Designing a nanobody against bacterial L-fucose mutarotase

This site on bacterial L-fucose mutarotase mixes oily and aromatic side chains on strands with polar and acidic groups on nearby helices and loops. Burying nonpolar surface is generally favorable, but stripping water from a polar group is costly unless it finds a new partner. A nanobody has to manage both.

The target sequence is: MQQYALTLDLKDDPQLIVEYEHYHQQVWPEVLAAIRHVGVLEMKIFRTGNRMFMLMETSDDYDPQRAAEYFQSDAKSQQWEKLMDKFQQRIVGAPADVKWVAMDCCFQLSGQ

The starting nanobody is: EVQLVESGGGLVQAGGSLRLSCVASGIIPLDSILAWYRQPPGNERDWVATITLMSIYYADSVKGRFTVSRDNAKNTLYLQMNSLEPEDTATYYCWDHRRSIWGQGTLVTVSS

The two are predicted to dock like this:
């Protein structure tokens, strides 16, 4: 089991933020199925203001290329991603087109 | 101090294909944001393609002709370049966003 931390912003508009959270109370079943299909075991998204943090857990055989190709071939995943463009704002300095940016673990208590 | 080393460049006629490799001297985590850039002679470095934990992105000029992939066991990023055009002539670089490191580059020359 592998764990990842990622960050992304929302556009700093209270109405858009509320709407974003409403969509995540009932994520489309096809999107949930696609996420599970590629080997994601758990995904939690946290927010403060317009800043978001995602904690993502995957199976040991998770493959980023295979996952990306699956999402690109899945119509509902693509429709969901286009819908999310309404709300999301890229992190300043992120590489071209990249949304969720991986975060470094800078401290871990249990490794001491 | 991970290093990136590109290879596979060379001279090819228009319409031909090349496969570039970028080998890392250490482990590249799955959540790394890895990219290909290219620098045509006398010009600025242009973005070509990016692979992330969940997504793959391409510049419009290469969509459908170029494919980025990674082999996690070999710590290697690939760029398959098909239907090459003289405009693709450039030094190609791989980039690791997390470490802010570039490879040394590999020259691709496409003759008409």
């Amino acid at each position: 089991m592998q764990q990842y931390a990622l960050t992304l912003d929302l556009k700093d508009d209270p109405q858009l933020i509320v709407e974003y959270e409403h969509y995540h109370q009932q994520v489309w079943p096809e999107v949930l199925a696609a996420i599970r299909h590629v080997g994601v075991l758990e995904m939690k998204i946290f927010r403060t203001g317009n800043r978001m943090f995602m904690l993502m857990e995957t199976s040991d055989d998770y493959d980023p290329q295979r996952a990306a190709e699956y999402f690109q071939s899945d119509a509902k995943s693509q429709q969901w991603e286009k819908l999310m463009d309404k709300f999301q704002q890229r992190i300043v300095g992120a590489p071209a087109d990249v949304k969720w940016v991986a975060m470094d673990c800078c401290f871990q208590l249990s490794g001491q | 101090e991970v290093q990136l080393v590109e290879s596979g460049g060379g001279l090819v006629q228009a319409g031909g294909s090349l496969r570039l490799s970028c080998v890392a001297s250490g482990i590249i985590p799955l959540d790394s944001i890895l990219a290909w850039y290219r620098q045509p002679p006398g010009n600025e470095r242009d973005w070509v393609a990016t692979i992330t934990l969940m997504s793959i992105y391409y510049a419009d000029s290469v969509k459908g002709r170029f494919t980025v992939s990674r082999d996690n066991a070999k710590n290697t990023l690939y760029l398959q370049m098909n239907s090459l055009e003289p405009e693709d002539t450039a030094t190609y670089y791989c980039w690791d966003h997390r470490r802010s490191i570039w490879g040394q580059g590999t020259l691709v020359t496409v003759s008409s």

Every structure here is predicted, and every binding outcome is computed from those structures rather than measured. Numbering is sequential along each chain, with no antibody scheme applied. Each round mutates the best design so far, called the parent sequence.

Round 1 combines L30I and D31Q in CDR1 with M54I in CDR2, and is predicted to impair binding severely. In the parent sequence, binder L30 and D31 both touch target Y4, while binder M54 rests against target M56 and W100. The variant cannot be placed reliably, so no single mutation can be blamed.

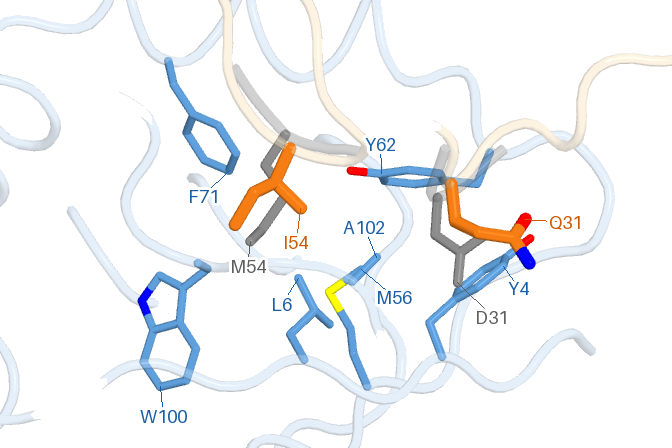
Binder M54I and D31Q near target Y4, M56 and W100, with old side chains gray, new ones orange and target residues blue. The close-ups each come from a single predicted structure, whose polar contacts are dashed; the text follows the consensus of the predictions, so the two can differ.

Round 2 tries D31W, S55R and Y57K, which are predicted to impair binding greatly. Binder W31 adds a hydrogen bond to target D104, and binder R55 forms a salt bridge with target E81, but binder K57 loses the tyrosine's contact with target V98. New polar pairs do not guarantee a better interface.

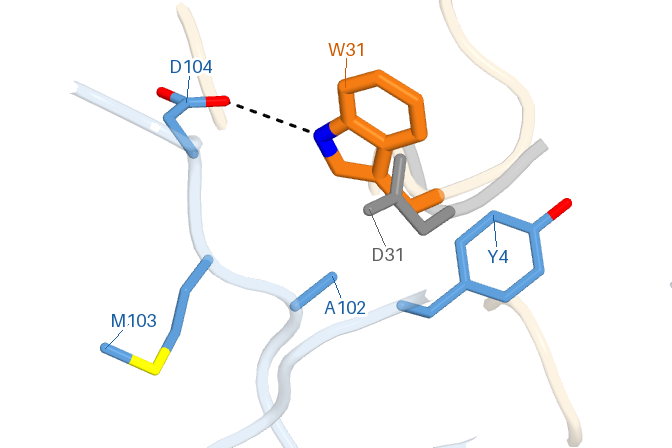
Binder D31W beside target Y4, A102 and D104.

In round 3, I56S and Y57R are predicted to impair binding sharply. Binder I56 had touched target A68, and binder Y57 had covered target D97 and V98. Lost nonpolar contact is a plausible cause, though there is no dependable model to check.

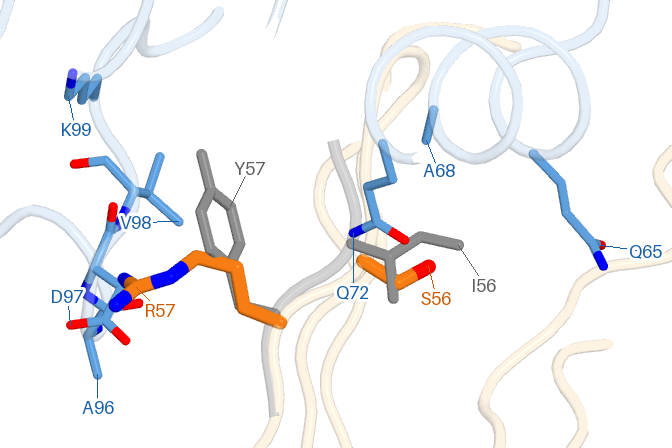
Binder Y57R and I56S, overlaid on the parent's pose, near target A68, D97 and V98.

Round 4 pairs M54W with Y57L and is predicted to improve binding. Binder W54 keeps the methionine's contacts with target M56 and W100 and also reaches target L6, M54 and F71. Binder L57 still covers target D97 and V98. In CDR3, binder W95 gains contact with target P95, and binder H97 hydrogen-bonds to the backbone of target G93. The broad indole at binder position 54 probably fills a hydrophobic hollow more completely, but the credit belongs to the pair. Both enter the parent sequence.

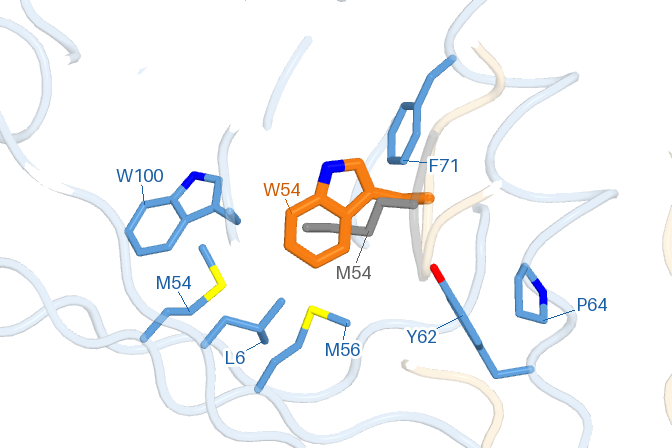
Binder M54W among target L6, M54, M56, F71 and W100.

Round 5 brings T52I and R98G, together predicted to impair binding heavily. Binder T52 had touched target V98, and binder R98 in CDR3 had formed a salt bridge with target D104. Glycine cannot supply that charge, but the variant has no trustworthy placement and either mutation could be responsible.

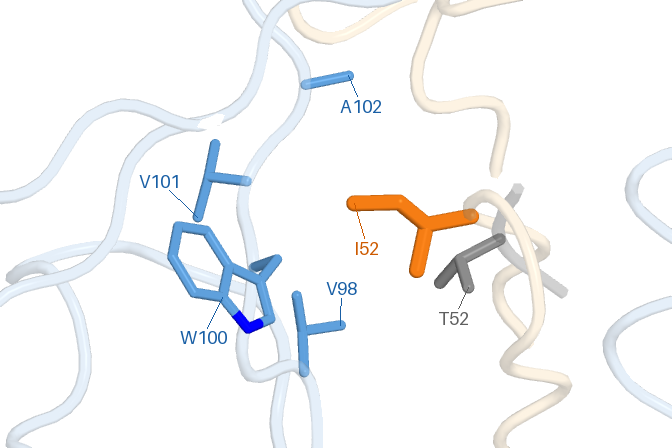
Binder T52I near target V98, W100 and V101.

S55F, alone in round 6, is predicted to impair binding severely. Binder S55 only grazes target A68, whereas the phenylalanine lies against target E81. A bulky, oily ring beside a carboxylate may displace water without replacing its hydrogen bonds.

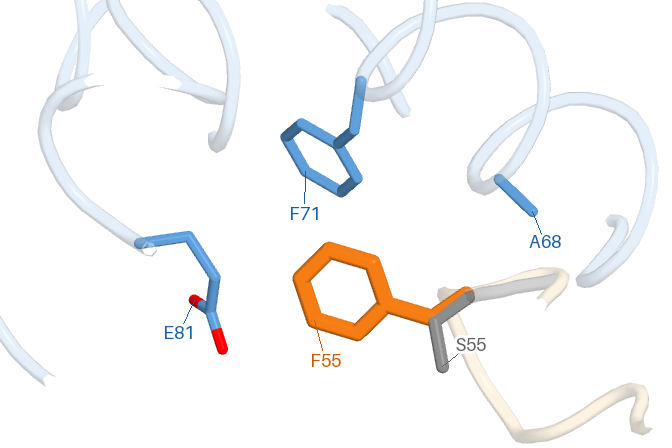
Binder S55F with target A68, F71 and E81.

Round 7 makes R98K, and predicted binding is essentially unchanged. Lysine preserves the salt bridge to target D104, suggesting that either positive side chain serves. Binder T52 and H97 lose their contacts with target V98 and G93, respectively, at little apparent cost. The parent sequence keeps arginine.

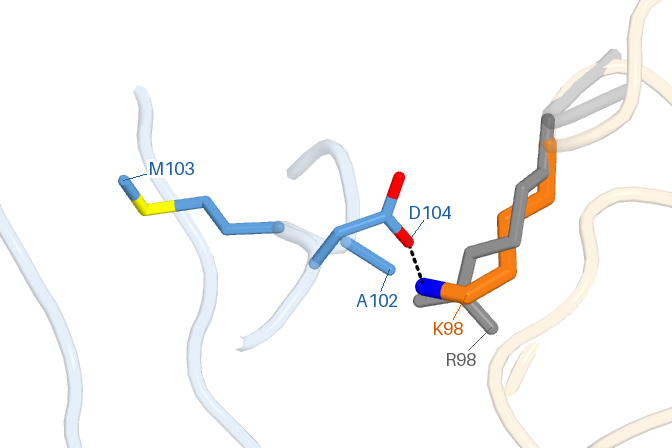
Binder R98K beside target D104.

In round 8, T52Q with S55L is predicted to impair binding greatly. Binder Q52 trades contact with target V98 for a hydrogen bond to the backbone of target W100, while binder L55 now touches target V98. These contacts alone do not explain the setback.

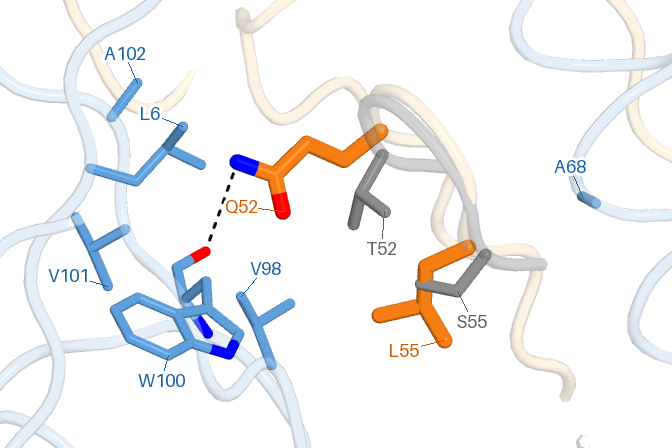
Binder T52Q and S55L near target A68, V98 and W100.

Round 9 introduces L30N, I51V and Y58N, a set predicted to improve binding. Binder N30 still sits against target Y4 and P64, and adds hydrogen bonds to target Y4 and the backbone of target Y62, which a leucine side chain cannot make. Binder V51 has less contact with target Q65 than isoleucine did, and binder position 58 has no lasting contact before or after. The amide's bonds are the likeliest explanation, although L30N is not tested alone. The binder's T52 contact and H97 hydrogen bond drop out again. All three mutations carry forward.

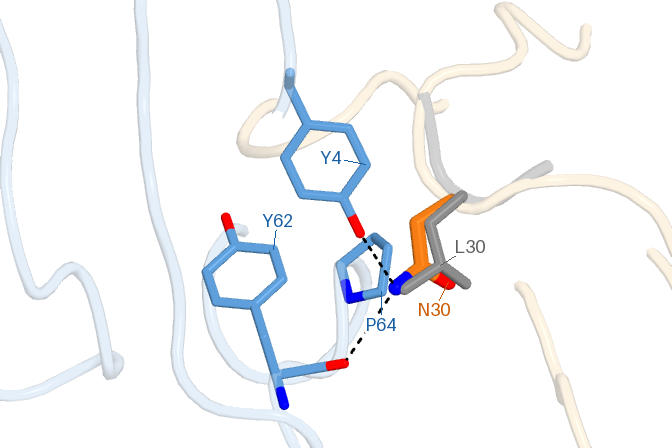
Binder L30N with target Y4, Y62 and P64.

Round 10 tests L53Y and L57R, which are predicted to impair binding sharply. Binder Y53 gains hydrogen bonds to the backbone of target W100 and A102 but gives up leucine's packing against target Y4, M56 and Y62. Binder R57 forms a salt bridge with target D97 and leaves target V98. Both exchange nonpolar packing for polar bonds, apparently a poor trade overall.

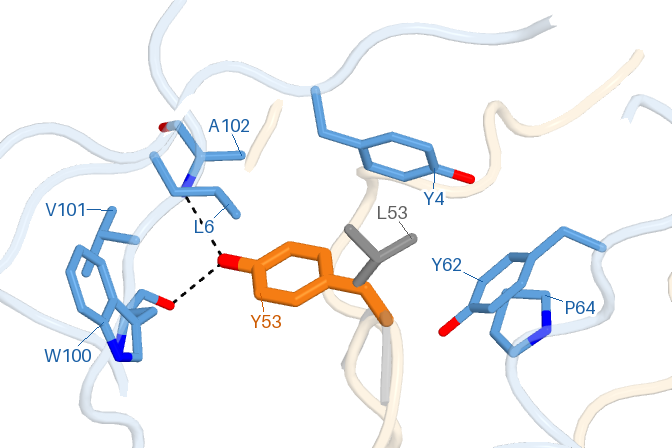
Binder L53Y among target Y4, L6, Y62, W100 and A102.

The single mutation of round 11, D31T, is predicted to impair binding heavily. Threonine touches target Y4 and A102 just as aspartate does, but neighboring binder N30 loses its bond to the backbone of target Y62. The branched side chain may shift the CDR1 loop.

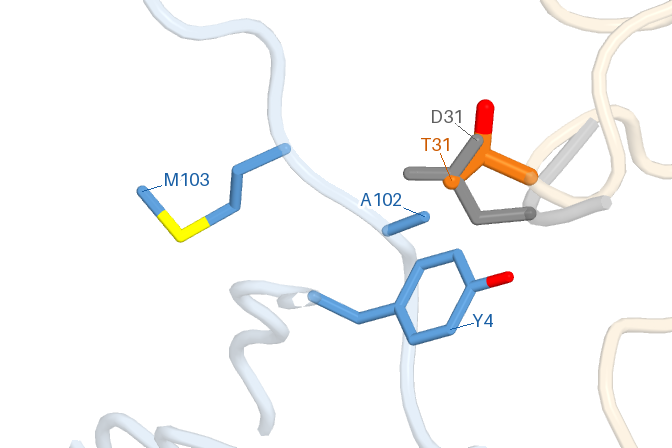
Binder D31T beside target Y4 and A102.

Round 12 makes I56F, which is predicted to improve binding. Isoleucine reached only target A68, while the ring spreads across target Q65, A68 and E69. It probably covers more of this helix face, where even polar side chains offer carbon atoms to lie against. Binder F56 joins the parent sequence.

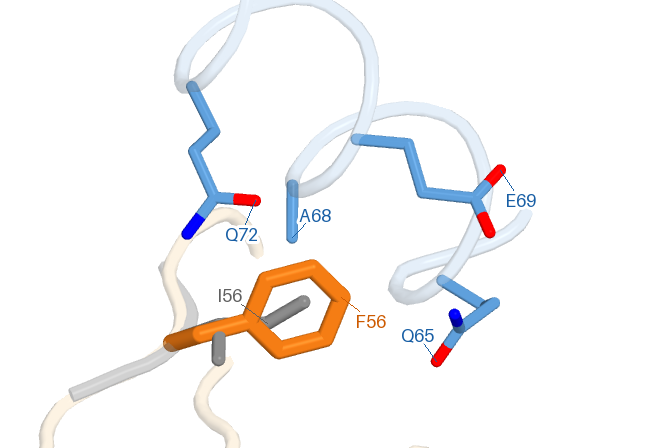
Binder I56F with target Q65, A68 and E69.

In round 13, D31R is predicted to impair binding. Arginine gains a salt bridge to target D104 but leaves target A102, and binder L53 loses its packing against target M56 and Y62. As with threonine, the cost seems to fall partly on another binder residue.

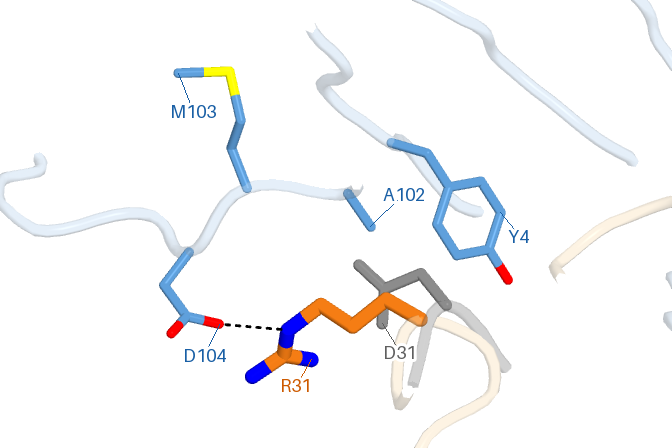
Binder D31R near target Y4, A102 and D104.

Round 14 tries F56S, predicted to impair binding severely. Serine is too small to reproduce the ring's coverage of target Q65, A68 and E69. No reliable complex emerges, but the result agrees with round 12 in favoring bulk here.

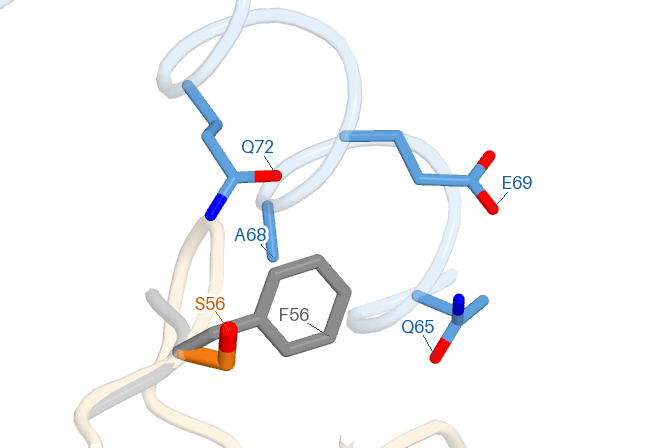
Binder F56S, overlaid on the parent's pose, near target Q65, A68 and E69.

W54N, in round 15, is predicted to impair binding greatly. The tryptophan had spanned target L6, M54, M56, F71 and W100. The variant's placement is uncertain, but a small polar amide would presumably leave much of that oily patch uncovered.

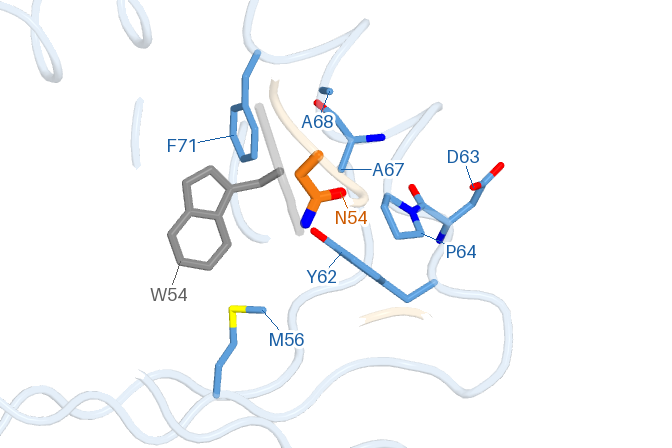
Binder W54N, overlaid on the parent's pose, near target M56, Y62 and F71.

Round 16 introduces S55D and is predicted to impair binding. Where serine brushed target A68, aspartate hydrogen-bonds to target Q72, as does the backbone of binder F56. Those bonds may not repay the cost of partly burying a charge. Every replacement tried here is larger than serine, so limited room could also matter.

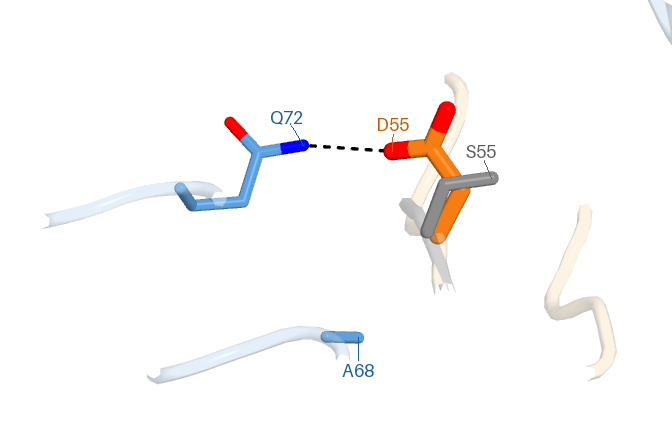
Binder S55D with target A68 and Q72.

Round 17 combines D31N, T50F and L53Q, which are predicted to impair binding sharply. Binder D31 had touched target Y4 and A102, binder T50 had skimmed target A96 and V98, and binder L53 had nestled among target Y4, L6, M56 and Y62. Glutamine seems ill suited to that cluster, but with three mutations and no credible placement, the cause stays open.

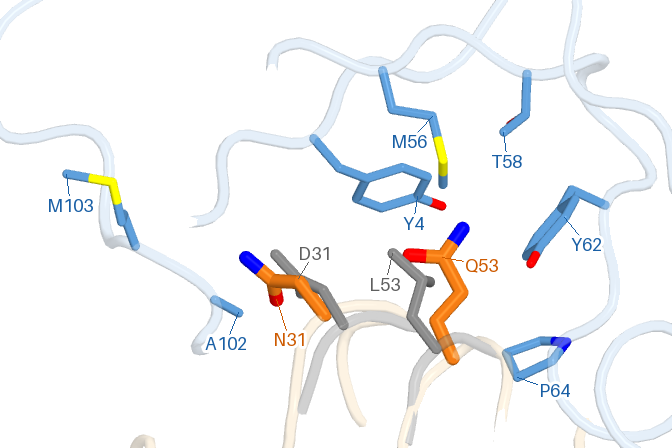
Binder L53Q and D31N, overlaid on the parent's pose, near target Y4, M56, Y62 and A102.

The best design is the one from round 12, carrying L30N, I51V, M54W, I56F, Y57L and Y58N. Together these are predicted to improve binding greatly over the start, and the interface is modelled with confidence.

Its sequence is: EVQLVESGGGLVQAGGSLRLSCVASGIIPNDSILAWYRQPPGNERDWVATVTLWSFLNADSVKGRFTVSRDNAKNTLYLQMNSLEPEDTATYYCWDHRRSIWGQGTLVTVSS

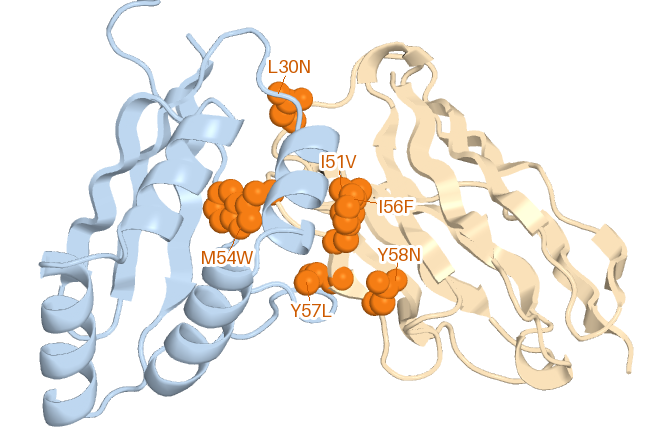
The whole final complex, with the target pale blue, the binder pale orange and side chains that differ from the start as orange spheres.

Against this target, the predictions favor a hydrophobic CDR2: leucine at binder position 53 and tryptophan at 54 over the oily strand residues, phenylalanine at 56 along the helix, and an uncharged residue such as leucine at 57 against target V98. Around that core, they favor binder N30 hydrogen-bonding to target Y4 and Y62, and a positive side chain at binder position 98 facing target D104. Binder D31 and S55 are best kept, since every variant replacing either fares worse. The predictions disfavor small polar residues at binder positions 54 and 56, and salt bridges or hydrogen bonds gained at the expense of existing packing.